# Side-chain chemistry of a minibinder against a cupin domain

A site that mixes exposed strand backbone, nonpolar side chains and charged loops poses a chemical problem: a binder must cover the greasy surface without leaving polar groups cut off from both water and partners. Here that site belongs to an (S)-ureidoglycine aminohydrolase cupin domain-containing protein from Microbacteriaceae, and the binder is an 81-residue helical minibinder. Every structure and binding verdict here comes from computation, not experiment.

Target sequence: MSEQFITAGSVDAAKREPFEVGEVQWVRRPGEGERDELSAGYWFITPEQTPGPMVVVAHADETIYIIEGRVRIEPEGSAAFEVSAGGSASMNKGVSATWTVLEPTVEFFVYS

Starting binder: SREERRRQLIASVRFQLEAVMARVKNSDDEELKELLQYIYDNAESYSNDQLRAMLTAMSRFLHDAAFGPAPLREALKEIIQ

Structure prediction before any mutation:
């Protein structure tokens, strides 16, 4: 197997596919390359696609950049904060936080 | 509030269980399907630590190609012991 692995993509809603909630456009799918937990892509989500506030536990380290929209993140035991267009957040595997999607949102994410 | 956070946690576990159940609906792992339904029906009886661990295991199943139904079943069984 070649050791060189390179993928590229730009945000494109036409390339979305179903996700557990909302849709995803993968740049690097889970299992591509040598690290199973490493994945990256664009998450497309609207408030209507969610049950409201959702508790999420990070299955791997996660870093996000909000391209458009706005989310509220309330880590367990810490104050809530919002991330909107141009904003980023990063969290360790295992962090439990309540997410609320406040506006239709497009987010770039990396699990690592 | 603590009570509100627990309600949100329980609802989130049930929501994610529905996604997992849909993913495995055609599987022949009947033990896993029965376990998922049991947890769903009894979600209010688990501790917050158990519920968070369930969310972690299910999220990994849904997003990590190397983590499949058998590891999920074993993880969930361990959580509810």

The binder meets the target mainly through helices 1 and 3. Each variant is made from, and compared with, the incumbent, meaning the best design so far. All mutations are in the binder.

## 1. L62F

The prediction is that L62F strengthens binding. On helix 3, leucine rests against target E20, whereas phenylalanine reaches target F19 as well. Binder R60 also gains contact with target H59, and binder H63 with target Y111. The broader ring probably covers this loop better and gives its aromatic residue a partner. L62F is carried forward.

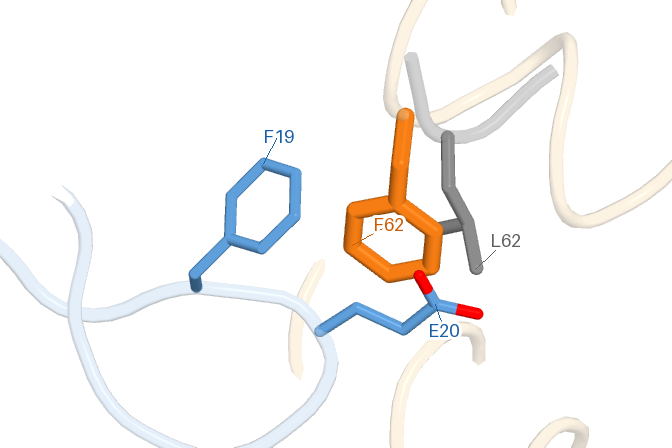
L62F beside target F19 and E20, with the old side chain gray, the new one orange and target residues blue. The close-ups each come from a single predicted structure, whose polar contacts are dashed; the text counts only contacts that most of the models share.

## 2. R5Y+A65N

There is reason to expect that R5Y+A65N makes binding neither stronger nor weaker. On helix 1, R5 only grazes target E74 and E76, while tyrosine lies against target V55 and hydrogen-bonds to S96. Binder loop position 65 touches target P30 either way, and binder Q8 picks up target P53. The added contacts bring no evident benefit, so the incumbent stays.

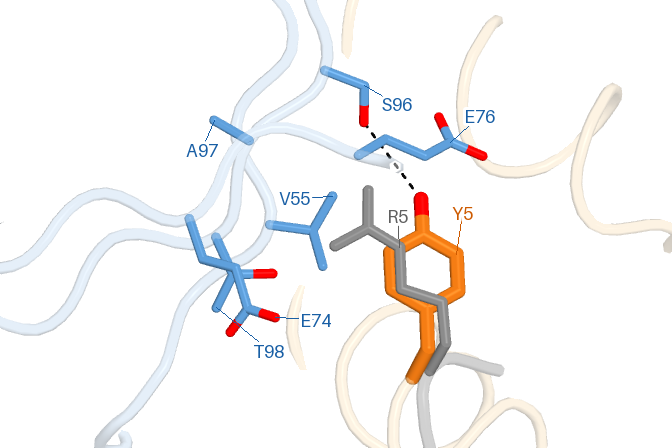
R5Y with target V55, E74, E76 and S96.

## 3. A19S

Think of A19S as a neutral mutation for predicted binding. Serine keeps this helix 1 position against target E20 and adds a hydrogen bond to its backbone. That bond may only repay the cost of taking the hydroxyl out of water. Alanine is retained.

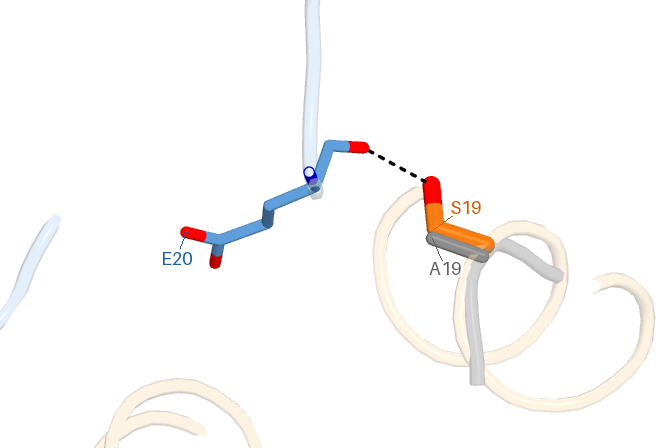
A19S beside target E20.

## 4. R5K+R60E

For R5K+R60E, the computed binding verdict is neutral. Lysine turns a marginal approach to target E74 into a salt bridge, while glutamate on helix 3 gives up most of R60's contact with target H59. Binder S59 loses its hydrogen bond to that histidine, and binder A19 and A65 part from target E20 and P30, respectively. Gains and losses may cancel, and neither mutation is kept.

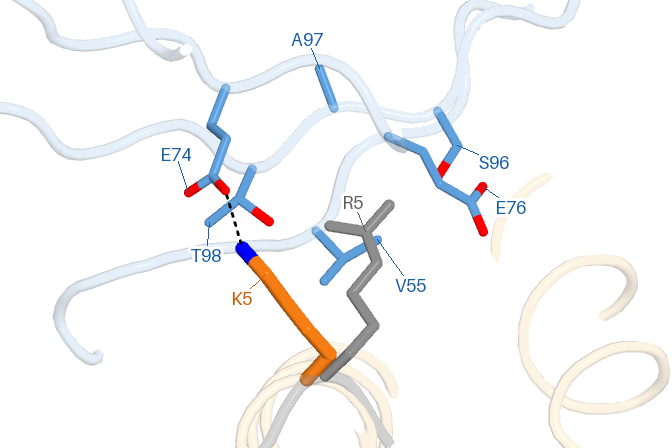
R5K with target V55, E74, E76 and S96.

## 5. T56Q

With T56Q, predicted binding improves greatly. Threonine on helix 3 scarcely reaches target V57 and H59. Glutamine settles against both and hydrogen-bonds to the backbone of target A58. Its extra length plausibly closes a gap, and replacing a beta-branched residue may also favor the helix. This variant becomes the incumbent.

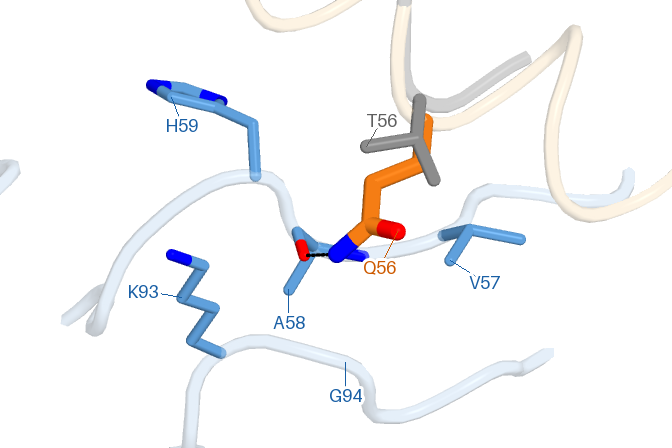
T56Q with target V57, A58, H59 and K93.

## 6. Q16R+R52K

My expectation is that Q16R+R52K strengthens binding. On helix 1, arginine replaces glutamine's hydrogen bond to target E20 with a salt bridge and also bonds to the backbone of target V55. On helix 3, lysine preserves R52's contact with target V57 and salt bridge to E76. Binder R5 gains a bridge to target E74. Position 16 looks the likelier contributor, but neither mutation is tested alone. Both are carried forward.

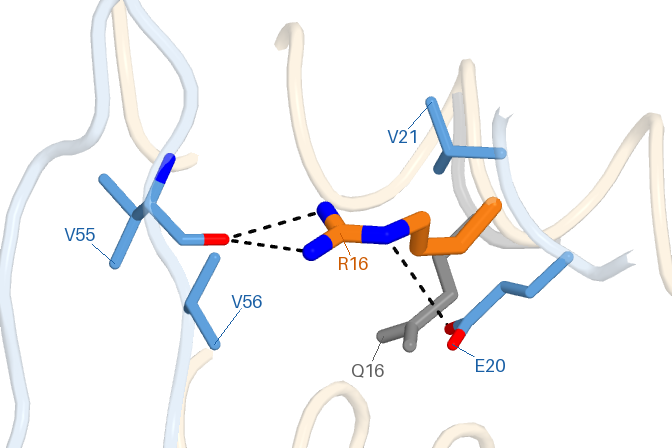
Q16R with target E20, V21, V55 and V56.

## 7. L55F

There is reason to expect that L55F makes binding much weaker. Leucine on helix 3 nestles against target V55 and V57, and phenylalanine adds V56. Binder K52 and D64 gain contact with target S96 and D36, respectively, but binder R16 loses its bond to the target V55 backbone. The ring may be too bulky to let the helices sit as before. Leucine stays.

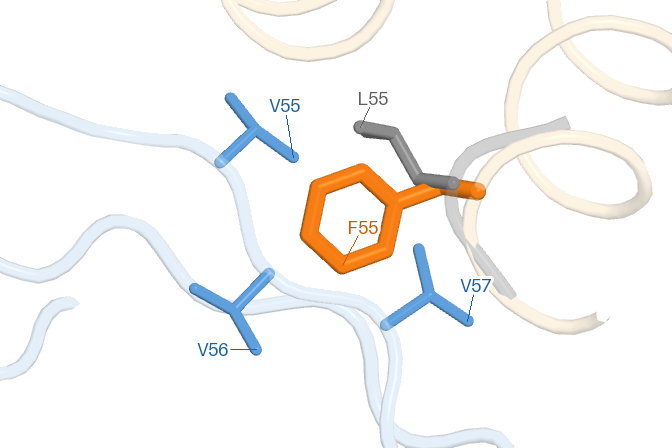
L55F against target V55, V56 and V57.

## 8. F15I

Think of F15I as a downgrade to predicted binding. Phenylalanine on helix 1 spans target V21, T50 and P51, while isoleucine merely brushes V21. The shorter side chain apparently surrenders that coverage and offers no polar interaction in exchange. The incumbent is unchanged.

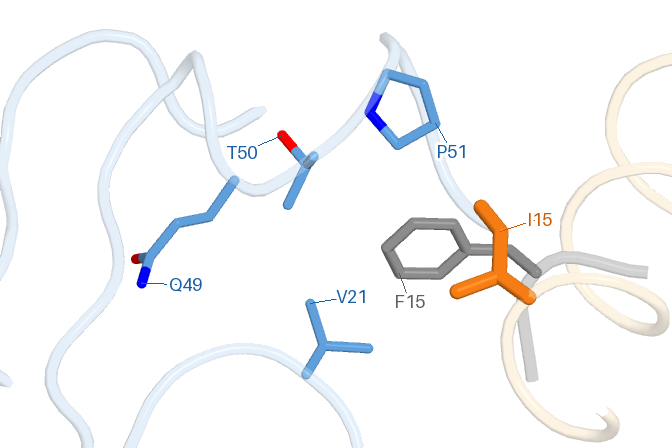
F15I with target V21, T50 and P51.

## 9. Q56F

Looking at Q56F, the modelled binding verdict is neutral. Phenylalanine forfeits the hydrogen bond to the target A58 backbone but lies across target V57, A58, H59 and K93. Wider coverage seems able to stand in for the bond, suggesting that reach matters more here than one particular interaction. Glutamine remains in the incumbent.

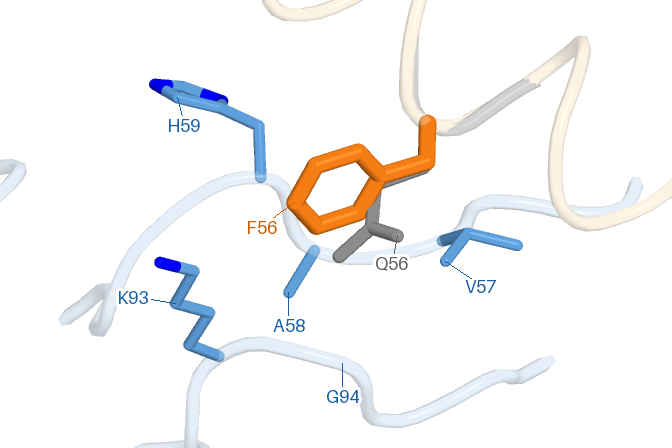
Q56F with target V57, A58, H59 and K93.

## 10. Q8I+F15Q+Q56E

With Q8I+F15Q+Q56E, binding is predicted to improve. On helix 1, isoleucine replaces a loosely engaged Q8 and meets target P53 and M54, a reasonable nonpolar match. Q15 trades the ring's coverage of target V21, T50 and P51 for a hydrogen bond to T50.

On helix 3, E56 stays against target V57 and H59 but exchanges the A58 backbone bond for a salt bridge to target K93. Binder R16 gains contact with target V21, and binder R5 loses its bridge to target E74. The credit belongs to the combination, and all three mutations are carried forward.

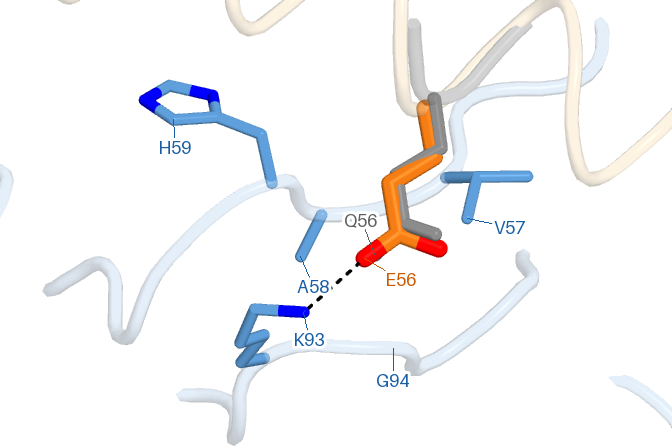
Q56E with target V57, A58, H59 and K93.

## 11. R16H+D64I

The prediction is that R16H+D64I weakens binding. Histidine touches target E20, V21 and M54 and hydrogen-bonds to E20, but lacks arginine's salt bridge and its bond to the target V55 backbone. In the binder's loop, D64 skims target P30 and D36, whereas isoleucine leans on target H59.

Binder I8 loses target M54, and target K93 loses its bridge to binder E56 while the like-charged binder R60 comes close. Poorer charge pairing is a plausible cause, though the blame cannot be divided. Neither mutation is kept.

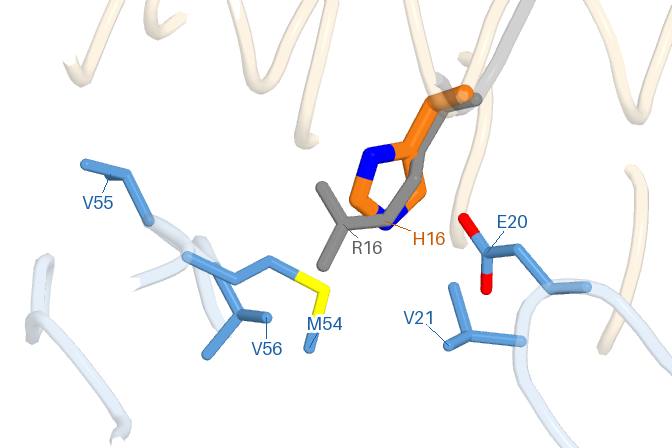
R16H with target E20, V21, M54 and V55.

## 12. L55W

There is reason to expect that L55W makes binding far weaker. Tryptophan extends leucine's contacts with target V55 and V57 to V56 and hydrogen-bonds to the V55 backbone. Binder K52, D64 and A65 gain contacts too. However, binder R16 loses target V21 and its own bond to that backbone, and binder Q15 loses its bond to target T50. As with phenylalanine, bulk here appears to unsettle helix 1. Leucine is retained.

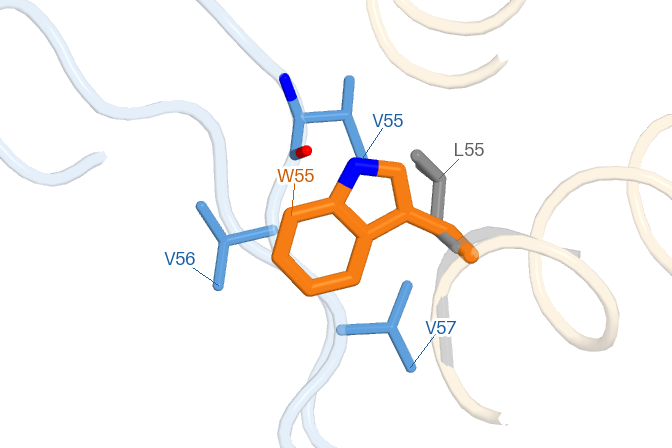
L55W against target V55, V56 and V57.

## 13. D64E

Think of D64E as neutral for modelled binding. This loop position stays at the margin, with aspartate faintly touching target P30 and D36, and glutamate P30 and H59. The salt bridge from binder E56 to target K93 disappears without a clear penalty, which suggests it is dispensable. The incumbent stands.

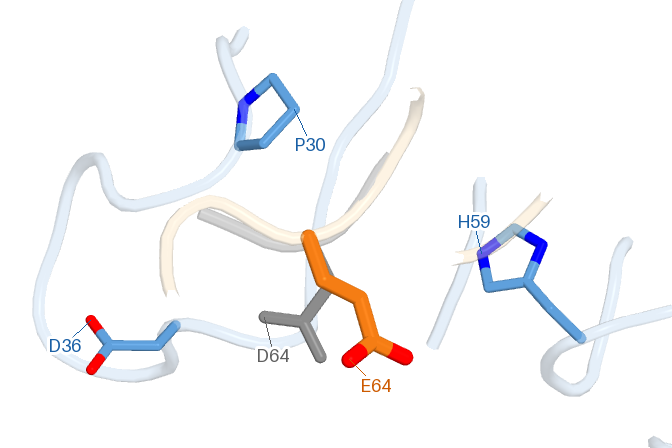
D64E with target P30, D36 and H59.

## 14. R23K

For R23K, the computed binding verdict is neutral. Arginine on helix 1 has only glancing contact with target P18 and F19, and lysine finds no lasting partner, so there is probably little to lose. A new backbone-to-backbone hydrogen bond between binder A65 and target D36 brings no apparent gain. The mutation is not kept.

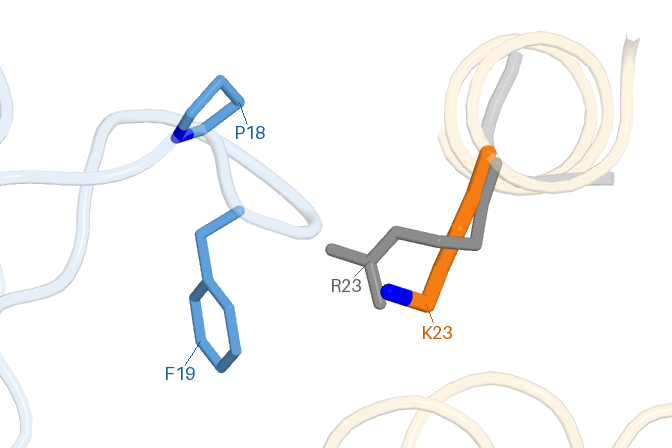
R23K with target P18 and F19.

## 15. L9F+E56V

With L9F+E56V, predicted binding weakens. Position 9 on helix 1 contacts target V55 with either side chain. Valine at 56 still meets target V57 and H59 but cannot pair with K93, while binder D64 and A65 gain contacts with target E37 and D36, respectively.

The lost bridge is an incomplete explanation, since D64E loses it harmlessly. Crowding at 9 or a short, beta-branched residue at 56 could be responsible, and this pair cannot distinguish them. The incumbent stays.

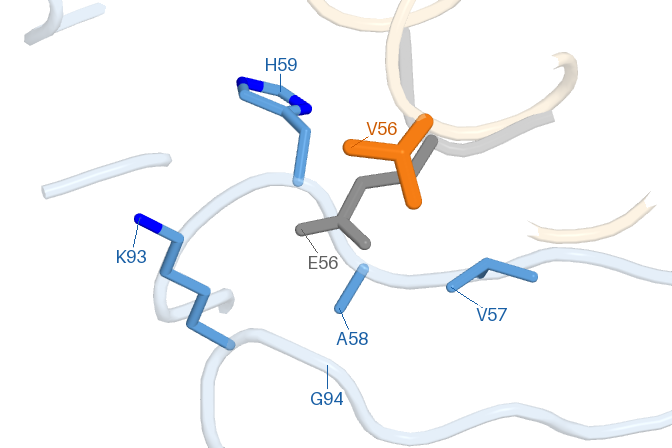
E56V with target V57, A58, H59 and K93.

## 16. E56Q+A66K

My expectation is that E56Q+A66K leaves binding about the same. Glutamine gives up the bridge to target K93 and restores the bond to the target A58 backbone. In the binder's loop, lysine forms a salt bridge with target D36, which alanine hardly reaches. The effects may be small or may offset each other. Neither mutation is adopted.

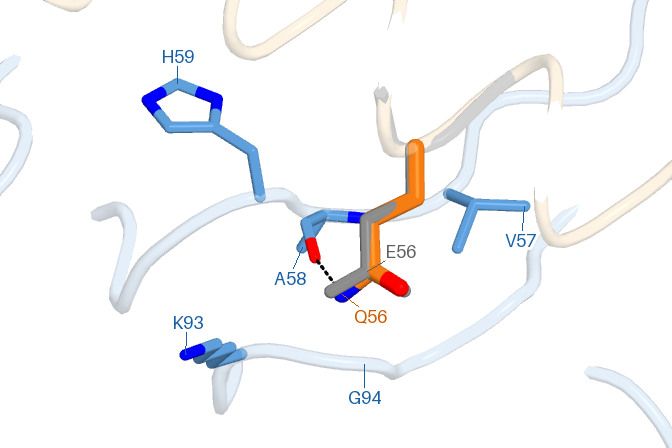
E56Q with target V57, A58, H59 and K93.

## The resulting design

The overall best is variant 10, which differs from the start by Q8I+F15Q+Q16R+R52K+T56E+L62F. It is predicted to bind far better than the starting binder, and its interface is modelled with confidence.

Final binder: SREERRRILIASVRQRLEAVMARVKNSDDEELKELLQYIYDNAESYSNDQLKAMLEAMSRFFHDAAFGPAPLREALKEIIQ

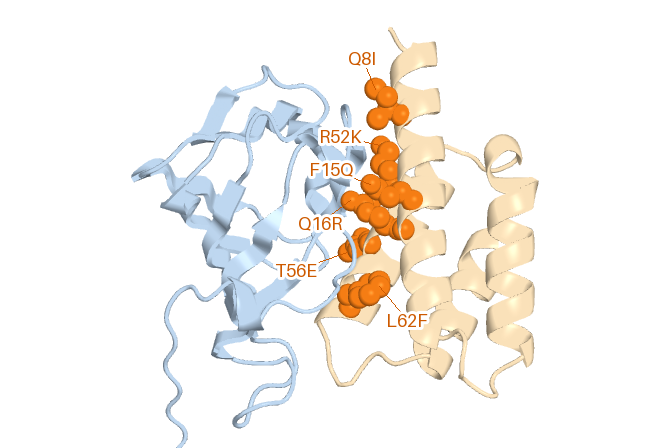
The whole final complex, with the target pale blue, the binder pale orange and side chains that differ from the start as orange spheres.

## What this target wants

The predictions favor moderately sized nonpolar side chains over target V55 and V57, supplied by binder L9 and L55. Beside them, binder S12 and R16 hydrogen-bond to the target V55 backbone. Positive residues at binder 16 and 52 pair with target E20 and E76, respectively.

Binder 56 appears to need reach toward target V57 and H59. Glutamine far outperforms threonine, phenylalanine does about as well as glutamine, and glutamate serves in the best combination. Phenylalanine is favored over leucine at binder 62, where it joins binder H63 against target F19. Nonpolar I8 and polar Q15 in the binder are supported only as part of a group.

The predictions argue most strongly against aromatic bulk at binder 55, and also against isoleucine at 15 and the pairs R16H+D64I and L9F+E56V. Extra hydrogen bonds or salt bridges from binder 5, 19 and 66 bring no clear gain in the variants that mutate them, so a new contact is worth pursuing mainly when it fills a gap and leaves both helices seated.